Side-chain replacements in a minibinder against a YceI-like domain

The target is a YceI-like domain-containing protein from Flavobacteriales.

Target sequence: MIKNLKTVWLATFVLLSSFSIKAQQKYQTREGVIAVIGSHMDSIVTASSNHLSVLINYETAEIGLSLDPTTLHTETDSLNVILINSSLKPVILKGKLNIPYVNTLEHPDQKLNFTAQLSMNKIIKIIYVNGELKHVAGSEIFSSLLTLNFKLQLKDFQIVVPEGWSDEITIQIYQAMLSK

Starting binder sequence: MRRRRRKLSLVELSMYRVYLKNFPKLARKLAKKPKLSPEQRKLVRFFYDFFKRIDYERLPEEVKEFFRRYGFIE

Folding the sequences together gives this model.
Amino acid sequence: MIKNLKTVWLATFVLLSSFSIKAQQKYQTREGVIAVIGSHMDSIVTASSNHLSVLINYETAEIGLSLDPTTLHTETDSLNVILINSSLKPVILKGKLNIPYVNTLEHPDQKLNFTAQLSMNKIIKIIYVNGELKHVAGSEIFSSLLTLNFKLQLKDFQIVVPEGWSDEITIQIYQAMLSK
Amino acid sequence: MRRRRRKLSLVELSMYRVYLKNFPKLARKLAKKPKLSPEQRKLVRFFYDFFKRIDYERLPEEVKEFFRRYGFIE
């Protein structure tokens, strides 16, 4: 038998508070669309995936992205064979948005300019990310559209670039539909 | 009906597939009310313009009815 009513009340309060805070403050998708844009002999080559994982903690403005490179697809069959056989670890980006919190009360579009840690091939580099977060007013279940853009150099991650390919790639995340 | 428009880029195709899967869920939730708020209308207009640009004809009839109900023009 529980002998202390304050103890039971406190335990109930802590449990409810923890659940409520965590459940209400995170928005995500596992179906984000990402493009990896490179150049071969001065021609643009695009690989795309619709399996980008995105998570934003609206309370802390922390953001995480995760991509399995084997989900990337191109219009070129031989390149697709290379991508699906990739042994690279999931590519992970972690950062904090340049706002103190994601504003759901007024539902404004929020411009994003922030630094993040990109982990790829067991190497971590700081990158600059820009983008935008568009909100849906009045919906606790939905949700926002996230756009992100940044560039990276494959040599910085000790990834060998075959002859004819540029080392610089551009990454674009297209209006990812985030929901609770 | 088969696609009879210009060839879509990989990104456009990926976006269309993802939005076609997920927008009906949003539309059903919004359809519980007779009017969209100004902010909701702004977001719905984004999806309408996207679908119109890519391939409106292949949208599920439920989605087309949603756009008609709230006064969007094809």
């Amino acid at each position: 038998m529980i002998k202390n009513l304050k103890t039971v009340w406190l335990a109930t309060f802590v449990l409810l508070s923890s659940f409520s805070i965590k459940a209400q403050q995170k928005y995500q998708t596992r179906e984000g669309v990402i493009a990896v844009i490179g150049s071969h002999m001065d021609s643009i080559v695009t690989a795309s995936s619709n399996h980008l994982s995105v998570l934003i903690n609206y309370e802390t403005a922390e953001i995480g992205l995760s991509l399995d490179p084997t989900t990337l697809h191109t219009e070129t069959d031989s390149l697709n064979v290379i991508l699906i056989n990739s042994s690279l670890k999931p590519v992970i980006l972690k950062g904090k948005l340049n706002i103190p919190y994601v504003n759901t009360l007024e539902h404004p579009d929020q411009k994003l300019n922030f630094t993040a840690q990109l982990s790829m091939n067991k190497i971590i580099k700081i990158i600059y990310v820009n983008g935008e977060l568009k909100h849906v007013a009045g919906s606790e279940i939905f949700s926002s559209l996230l756009t992100l853009n940044f560039k990276l150099q494959l040599k910085d991650f000790q990834i060998v670039v075959p002859e004819g390919w540029s080392d610089e790639i551009t990454i674009q995340i297209y209006q990812a539909m985030l929901s609770k | 009906m088969r696609r009879r428009r210009r060839k879509l880029s990989l990104v456009e195709l990926s976006m269309y597939r993802v939005y076609l899967k997920n927008f009906p869920k949003l539309a059903r939730k919004l359809a519980k009310k007779p009017k969209l708020s100004p902010e909701q209308r702004k977001l719905v207009r984004f999806f309408y313009d996207f679908f119109k640009r890519i391939d409106y004809e292949r949208l599920p009839e439920e989605v087309k009815e949603f756009f008609r109900r709230y006064g969007f023009i094809e």

Every structure and outcome here is computed, so calling a design better or worse reflects a predicted interface rather than a measured affinity.

1. K21M, in the first helix of the starting binder, is predicted to be harmful. The lysine lies against target E31 and forms a salt bridge with it, whereas methionine only grazes that glutamate. Methionine keeps much of the length but none of the charge, which suggests that the charge is what counts here. The starting design remains the incumbent, the best design so far.

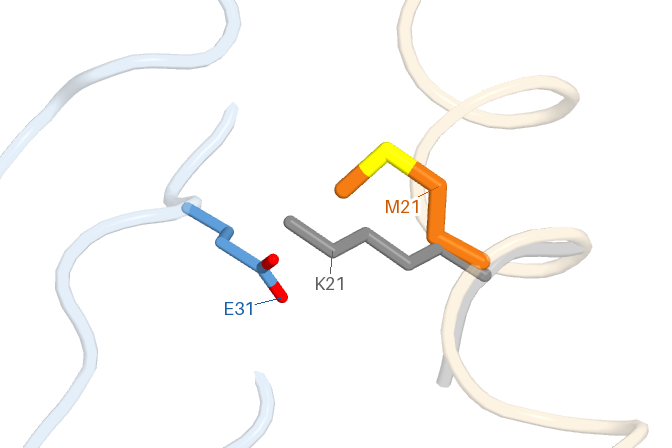
K21M beside target E31, with the old side chain in gray, the new one in orange and target residues in blue. In every panel, a dashed line is a polar contact in that particular model; a bond that most other predictions lack is treated as absent in the text.

2. With V18A, computed binding goes down. The valine in helix 1 rests against target N50, while alanine makes only glancing contact with E31, V33 and N50. Binder L10 also trades target E75 for S48. A lone methyl group probably leaves this spot underfilled and offers no polar interaction in return. V18 stays.

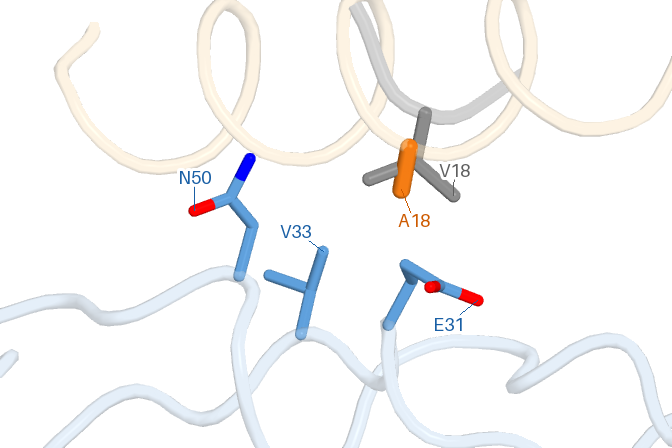
V18A with target E31, V33 and N50.

3. L10S is expected to give a weaker binder. The leucine in helix 1 leans on the target loop at T74 and E75. Serine gives up those contacts and hydrogen-bonds to S48 on a target strand, including a backbone bond. The new bonds apparently do not repay the lost nonpolar contact, perhaps because water can satisfy these polar groups just as well.

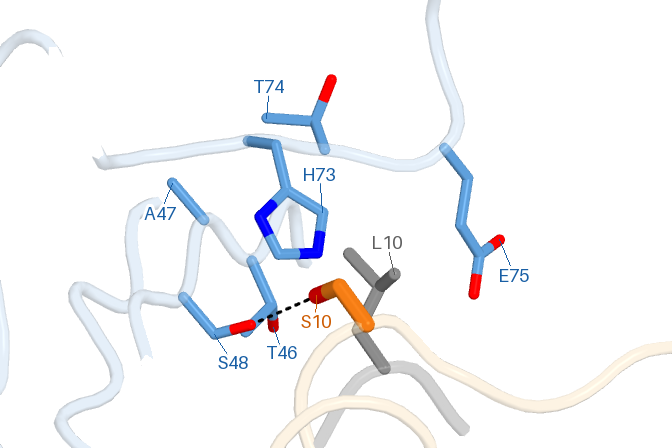
L10S among target T46, S48, T74 and E75.

4. Computed binding goes down with N22R. The asparagine in helix 1 hydrogen-bonds to target E31 and touches M177. Arginine keeps the M177 contact, but makes neither a hydrogen bond nor a salt bridge with E31. A long, charged side chain that finds no partner may be a poor fit beside the methionine. The incumbent is unchanged.

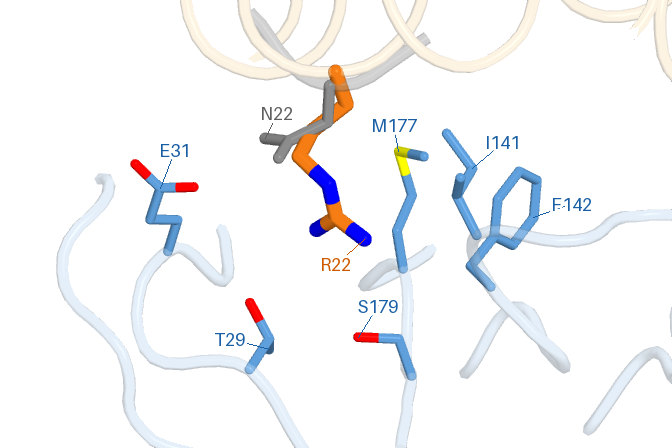
N22R near target E31, F142 and M177.

5. L10V is predicted to be helpful. Valine keeps the leucine's contacts with target T74 and E75 and adds T46 and S48. Its compact, branched shape seems to fit between strand and loop while supplying the nonpolar surface that serine lacks. The gain comes even though binder Y19 loses its hydrogen bond to the target Q175 backbone and binder F46 leaves target L145. The L10V design becomes the incumbent.

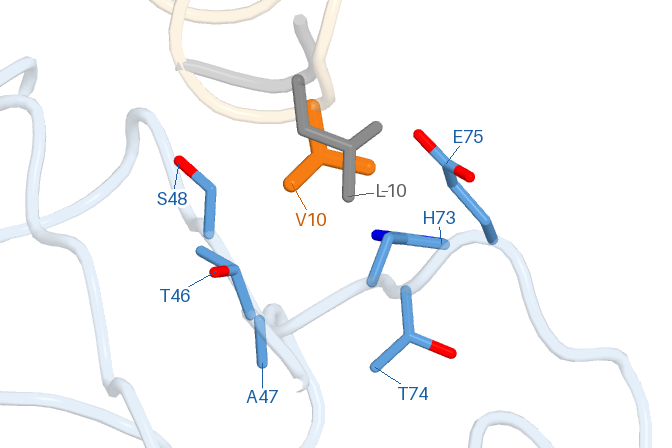
L10V among target T46, S48, T74 and E75.

6. L26F makes the design an expected weaker binder. In the incumbent, this helix 1 leucine touches target S139 and I141; phenylalanine touches I141 and F142. Elsewhere the Y19 hydrogen bond returns and binder K42 pairs with target D109, but binder K29 and Q40 lose target E140 and G138. The ring may disturb the fit along this loop, though such mixed changes give no clear explanation.

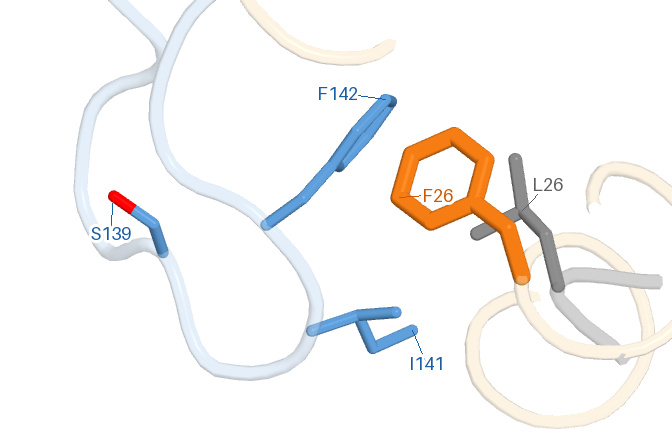
L26F beside target S139, I141 and F142.

7. V18S leaves computed binding about the same. The incumbent's valine sits against target E31 and N50, and serine exchanges these contacts for a hydrogen bond to the E31 backbone. Binder N22 meanwhile lets go of target E31 and M177 and meets F142. The hydroxyl plausibly makes up for the lost bulk in a way alanine cannot. With no clear gain, the incumbent keeps V18.

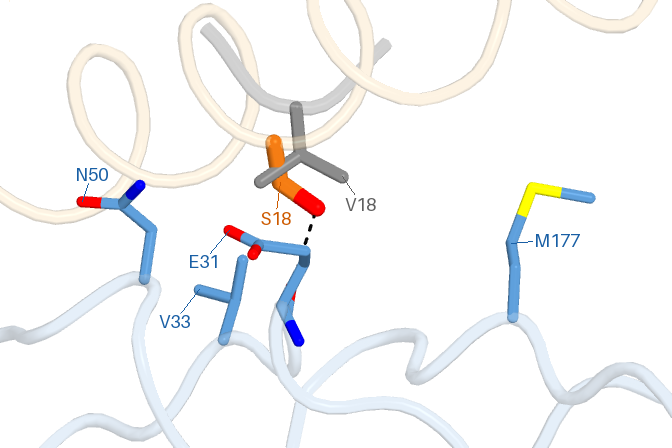
V18S with target E31, V33, N50 and M177.

8. The prediction for Q40V, in helix 2, is harmful. Glutamine lies against target G138, while valine contacts V136. Binder L43 and F46 gain target L145 and the Y19 bond returns, but binder K29, E39 and F47 lose target E140, A137 and F142, respectively. A looser hold on that target loop may outweigh the new hydrophobic contacts, and Q40 is retained.

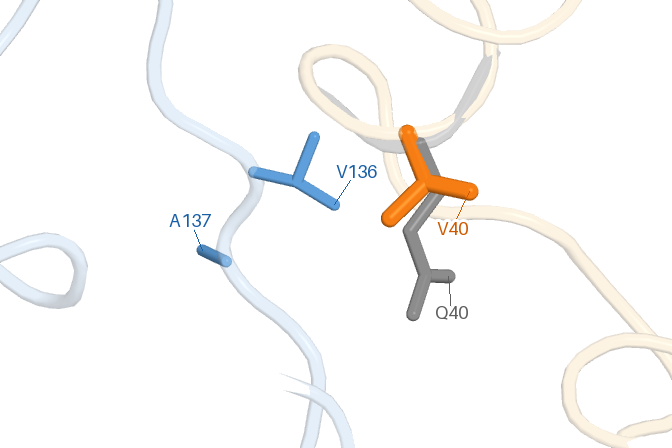
Q40V near target V136 and A137, with the old binder laid onto the new pose.

9. Computed binding goes up with N22Q. Glutamine drops the asparagine's hydrogen bond to target E31, keeps M177 and reaches F142. Binder Y19 regains the Q175 backbone and binder F46 gains target L145 and M177, while Y19, K21 and L26 each give up some nonpolar contact. Since both glutamine and arginine lack the E31 bond, its loss alone cannot explain trial 4; moderate length without a charge seems to suit this spot. The incumbent is now L10V/N22Q.

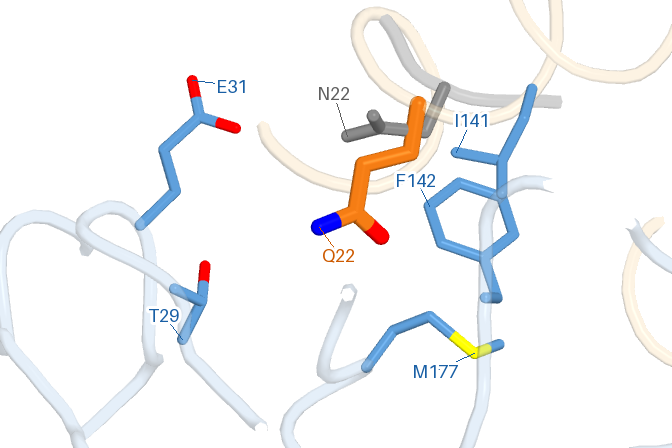
N22Q near target E31, F142 and M177.

10. R17K is predicted to be harmless, with no clear benefit. Arginine and lysine alike only brush target N50 from helix 1. The replacement preserves the positive charge at a position on the fringe of the interface, which probably explains why so little changes. R17 stays in the incumbent.

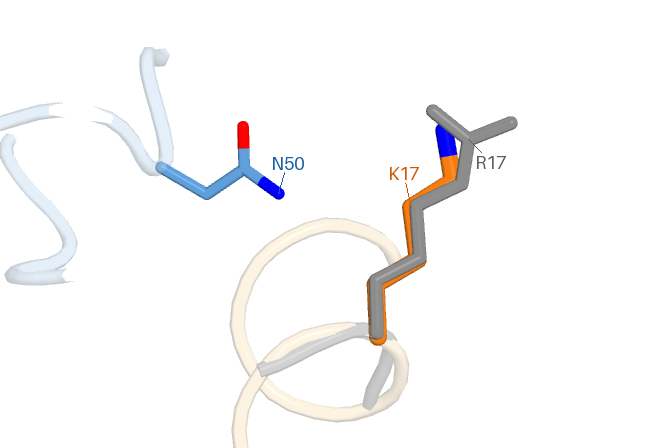
R17K beside target N50.

11. V18L is expected to give a much weaker binder. Valine now contacts target E31, V33 and N50, and leucine keeps E31 and V33 but loses N50. That modest change hardly accounts for so large a drop. One reading is that there is room only for a short side chain, and that leucine's longer reach keeps the helix from seating well.

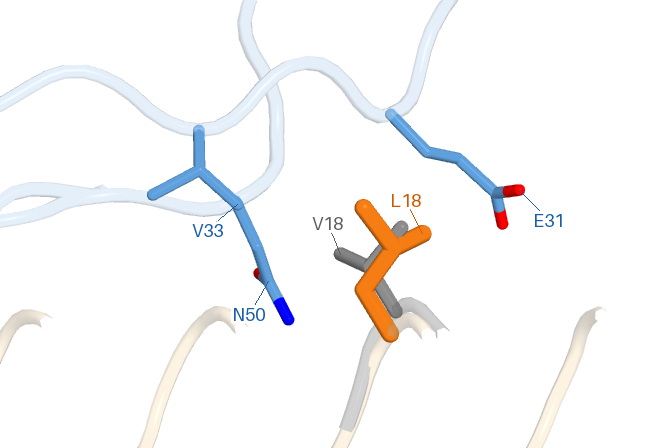
V18L with target E31, V33 and N50.

12. With L43H, computed binding goes down sharply. The helix 2 leucine rests on target V136 and S139. Histidine keeps V136, touches K134 and hydrogen-bonds to D109, and the binder shifts on the target. New hydrogen bonds form from helix 1, but binder Q22 leaves target F142, binder E39 leaves A137, and the salt bridge from binder K29 to target E140 breaks. The polar ring seems to favor a poorer placement than leucine does.

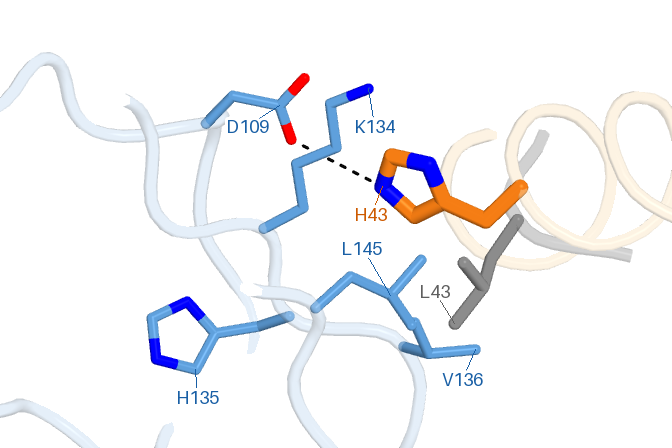
L43H near target D109, K134 and V136, with the old binder laid onto the new pose.

13. F46E is predicted to be very harmful. The helix 2 phenylalanine covers target L145, Q175 and M177. Glutamate abandons that patch for a salt bridge with target K134, and binder Y19, Q22 and E39 lose their holds on target Q175, F142 and A137. An ion pair is apparently a poor substitute for a ring that shields a largely hydrophobic surface from water.

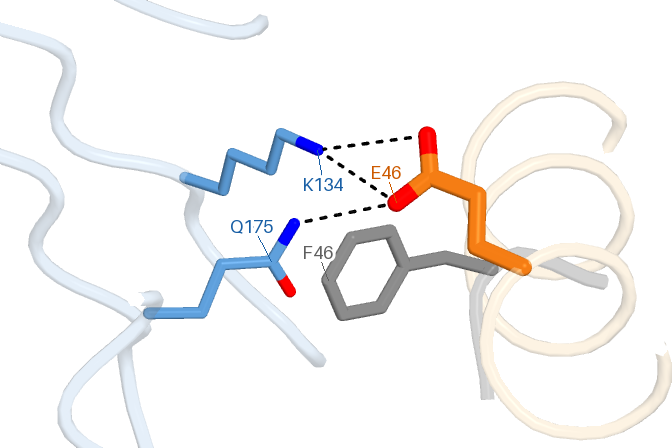
F46E near target K134 and Q175, with the old binder laid onto the new pose.

14. Computed binding holds roughly steady with V18T. Threonine loses the valine's contacts with target V33 and N50, but stays against E31 and hydrogen-bonds to its backbone. Binder Q22 gains a bond to the target M177 backbone, and binder K21 settles against E31. As with serine, a short side chain with a hydroxyl appears to be an even trade for valine, so the incumbent stands.

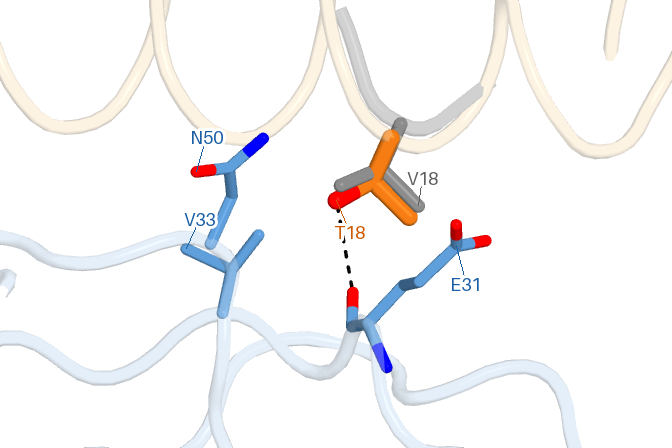
V18T with target E31, V33 and N50.

15. F46P yields what is expected to be a far weaker binder. Proline loses the ring's contacts with target L145 and M177 and scarcely reaches Q175. Binder Q22, K29 and Q40 also lose target F142, E140 and G138, although binder K42 gains a salt bridge with D109. Proline may distort helix 2, but the similarly large drop with glutamate points to the missing ring as a shared cause.

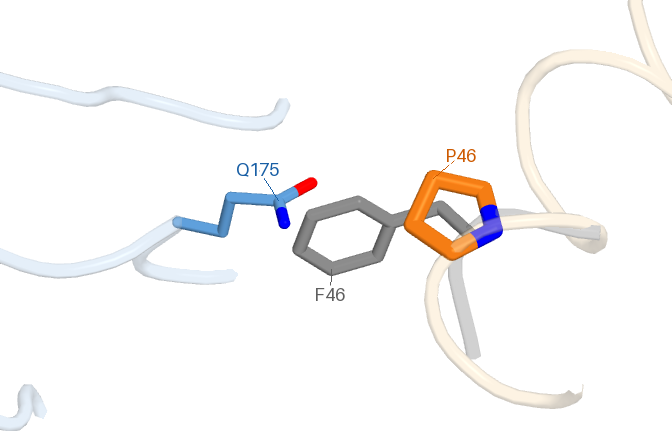
F46P beside target Q175, with the old binder laid onto the new pose.

16. Y19A, in helix 1, sends computed binding down. Tyrosine hydrogen-bonds to the target Q175 backbone, while alanine makes no lasting contact with the target. Binder F46 also loses target L145 and M177, and the bridge from binder K29 to target E140 disappears. Trial 5 improves without the tyrosine's bond, so the ring may also matter as a support for F46. Y19 is kept.

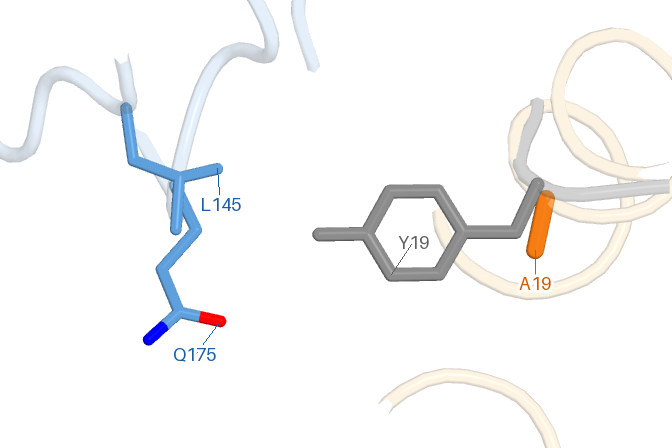
Y19A near target L145 and Q175.

17. S14N is predicted to be helpful. The helix 1 serine touches target V33 and hydrogen-bonds to S48. Asparagine preserves both interactions and extends to N50. Its slightly larger amide side chain seems to cover more of this mostly polar surface without giving anything up. The replacement joins the incumbent.

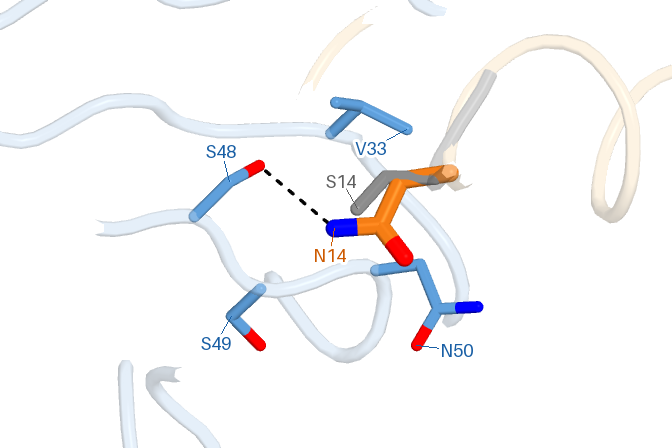
S14N among target V33, S48, S49 and N50.

The best design overall is L10V/S14N/N22Q. It is expected to be a much stronger binder than the starting design, and its interface is predicted with confidence.

Final binder sequence: MRRRRRKLSVVELNMYRVYLKQFPKLARKLAKKPKLSPEQRKLVRFFYDFFKRIDYERLPEEVKEFFRRYGFIE

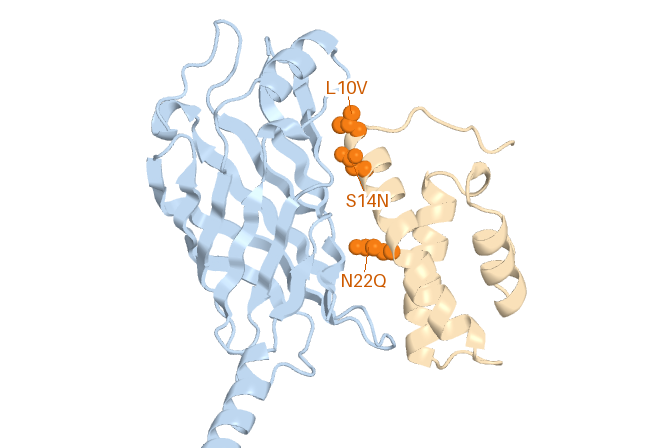
The final complex, with the target in pale blue, the binder in pale orange and the side chains that differ from the start as orange spheres.

Along helix 1, the predictions favor closely sized side chains. Binder position 10 does best with a compact nonpolar valine against target T46, S48 and T74, and position 14 with an asparagine that bonds to S48 while touching V33 and N50. Position 18 accepts valine, or serine or threonine bonded to the target E31 backbone, but alanine appears too small and leucine too long. The predictions also favor lysine at 21 for target E31, tyrosine at 19 for the Q175 backbone, and neutral glutamine at 22 against F142 and M177. Binder V11 and M15 both contact target Y174, but are untested.

On helix 2, the predictions favor hydrophobic anchors: phenylalanine at 46 over target L145, Q175 and M177, and leucine at 43 against V136. Binder F47 adds an untested contact with M177. Beside the target loop from V136 to F142, glutamine is preferred to valine at binder position 40, and leucine to phenylalanine at position 26 in helix 1.

The predictions argue against removing the charge at binder position 21, introducing arginine at 22, or stripping the rings from 19 and 46. They also disfavor trading nonpolar contact at 10, 43 or 46 for a new hydrogen bond or salt bridge, which lowers computed binding each time it is tried.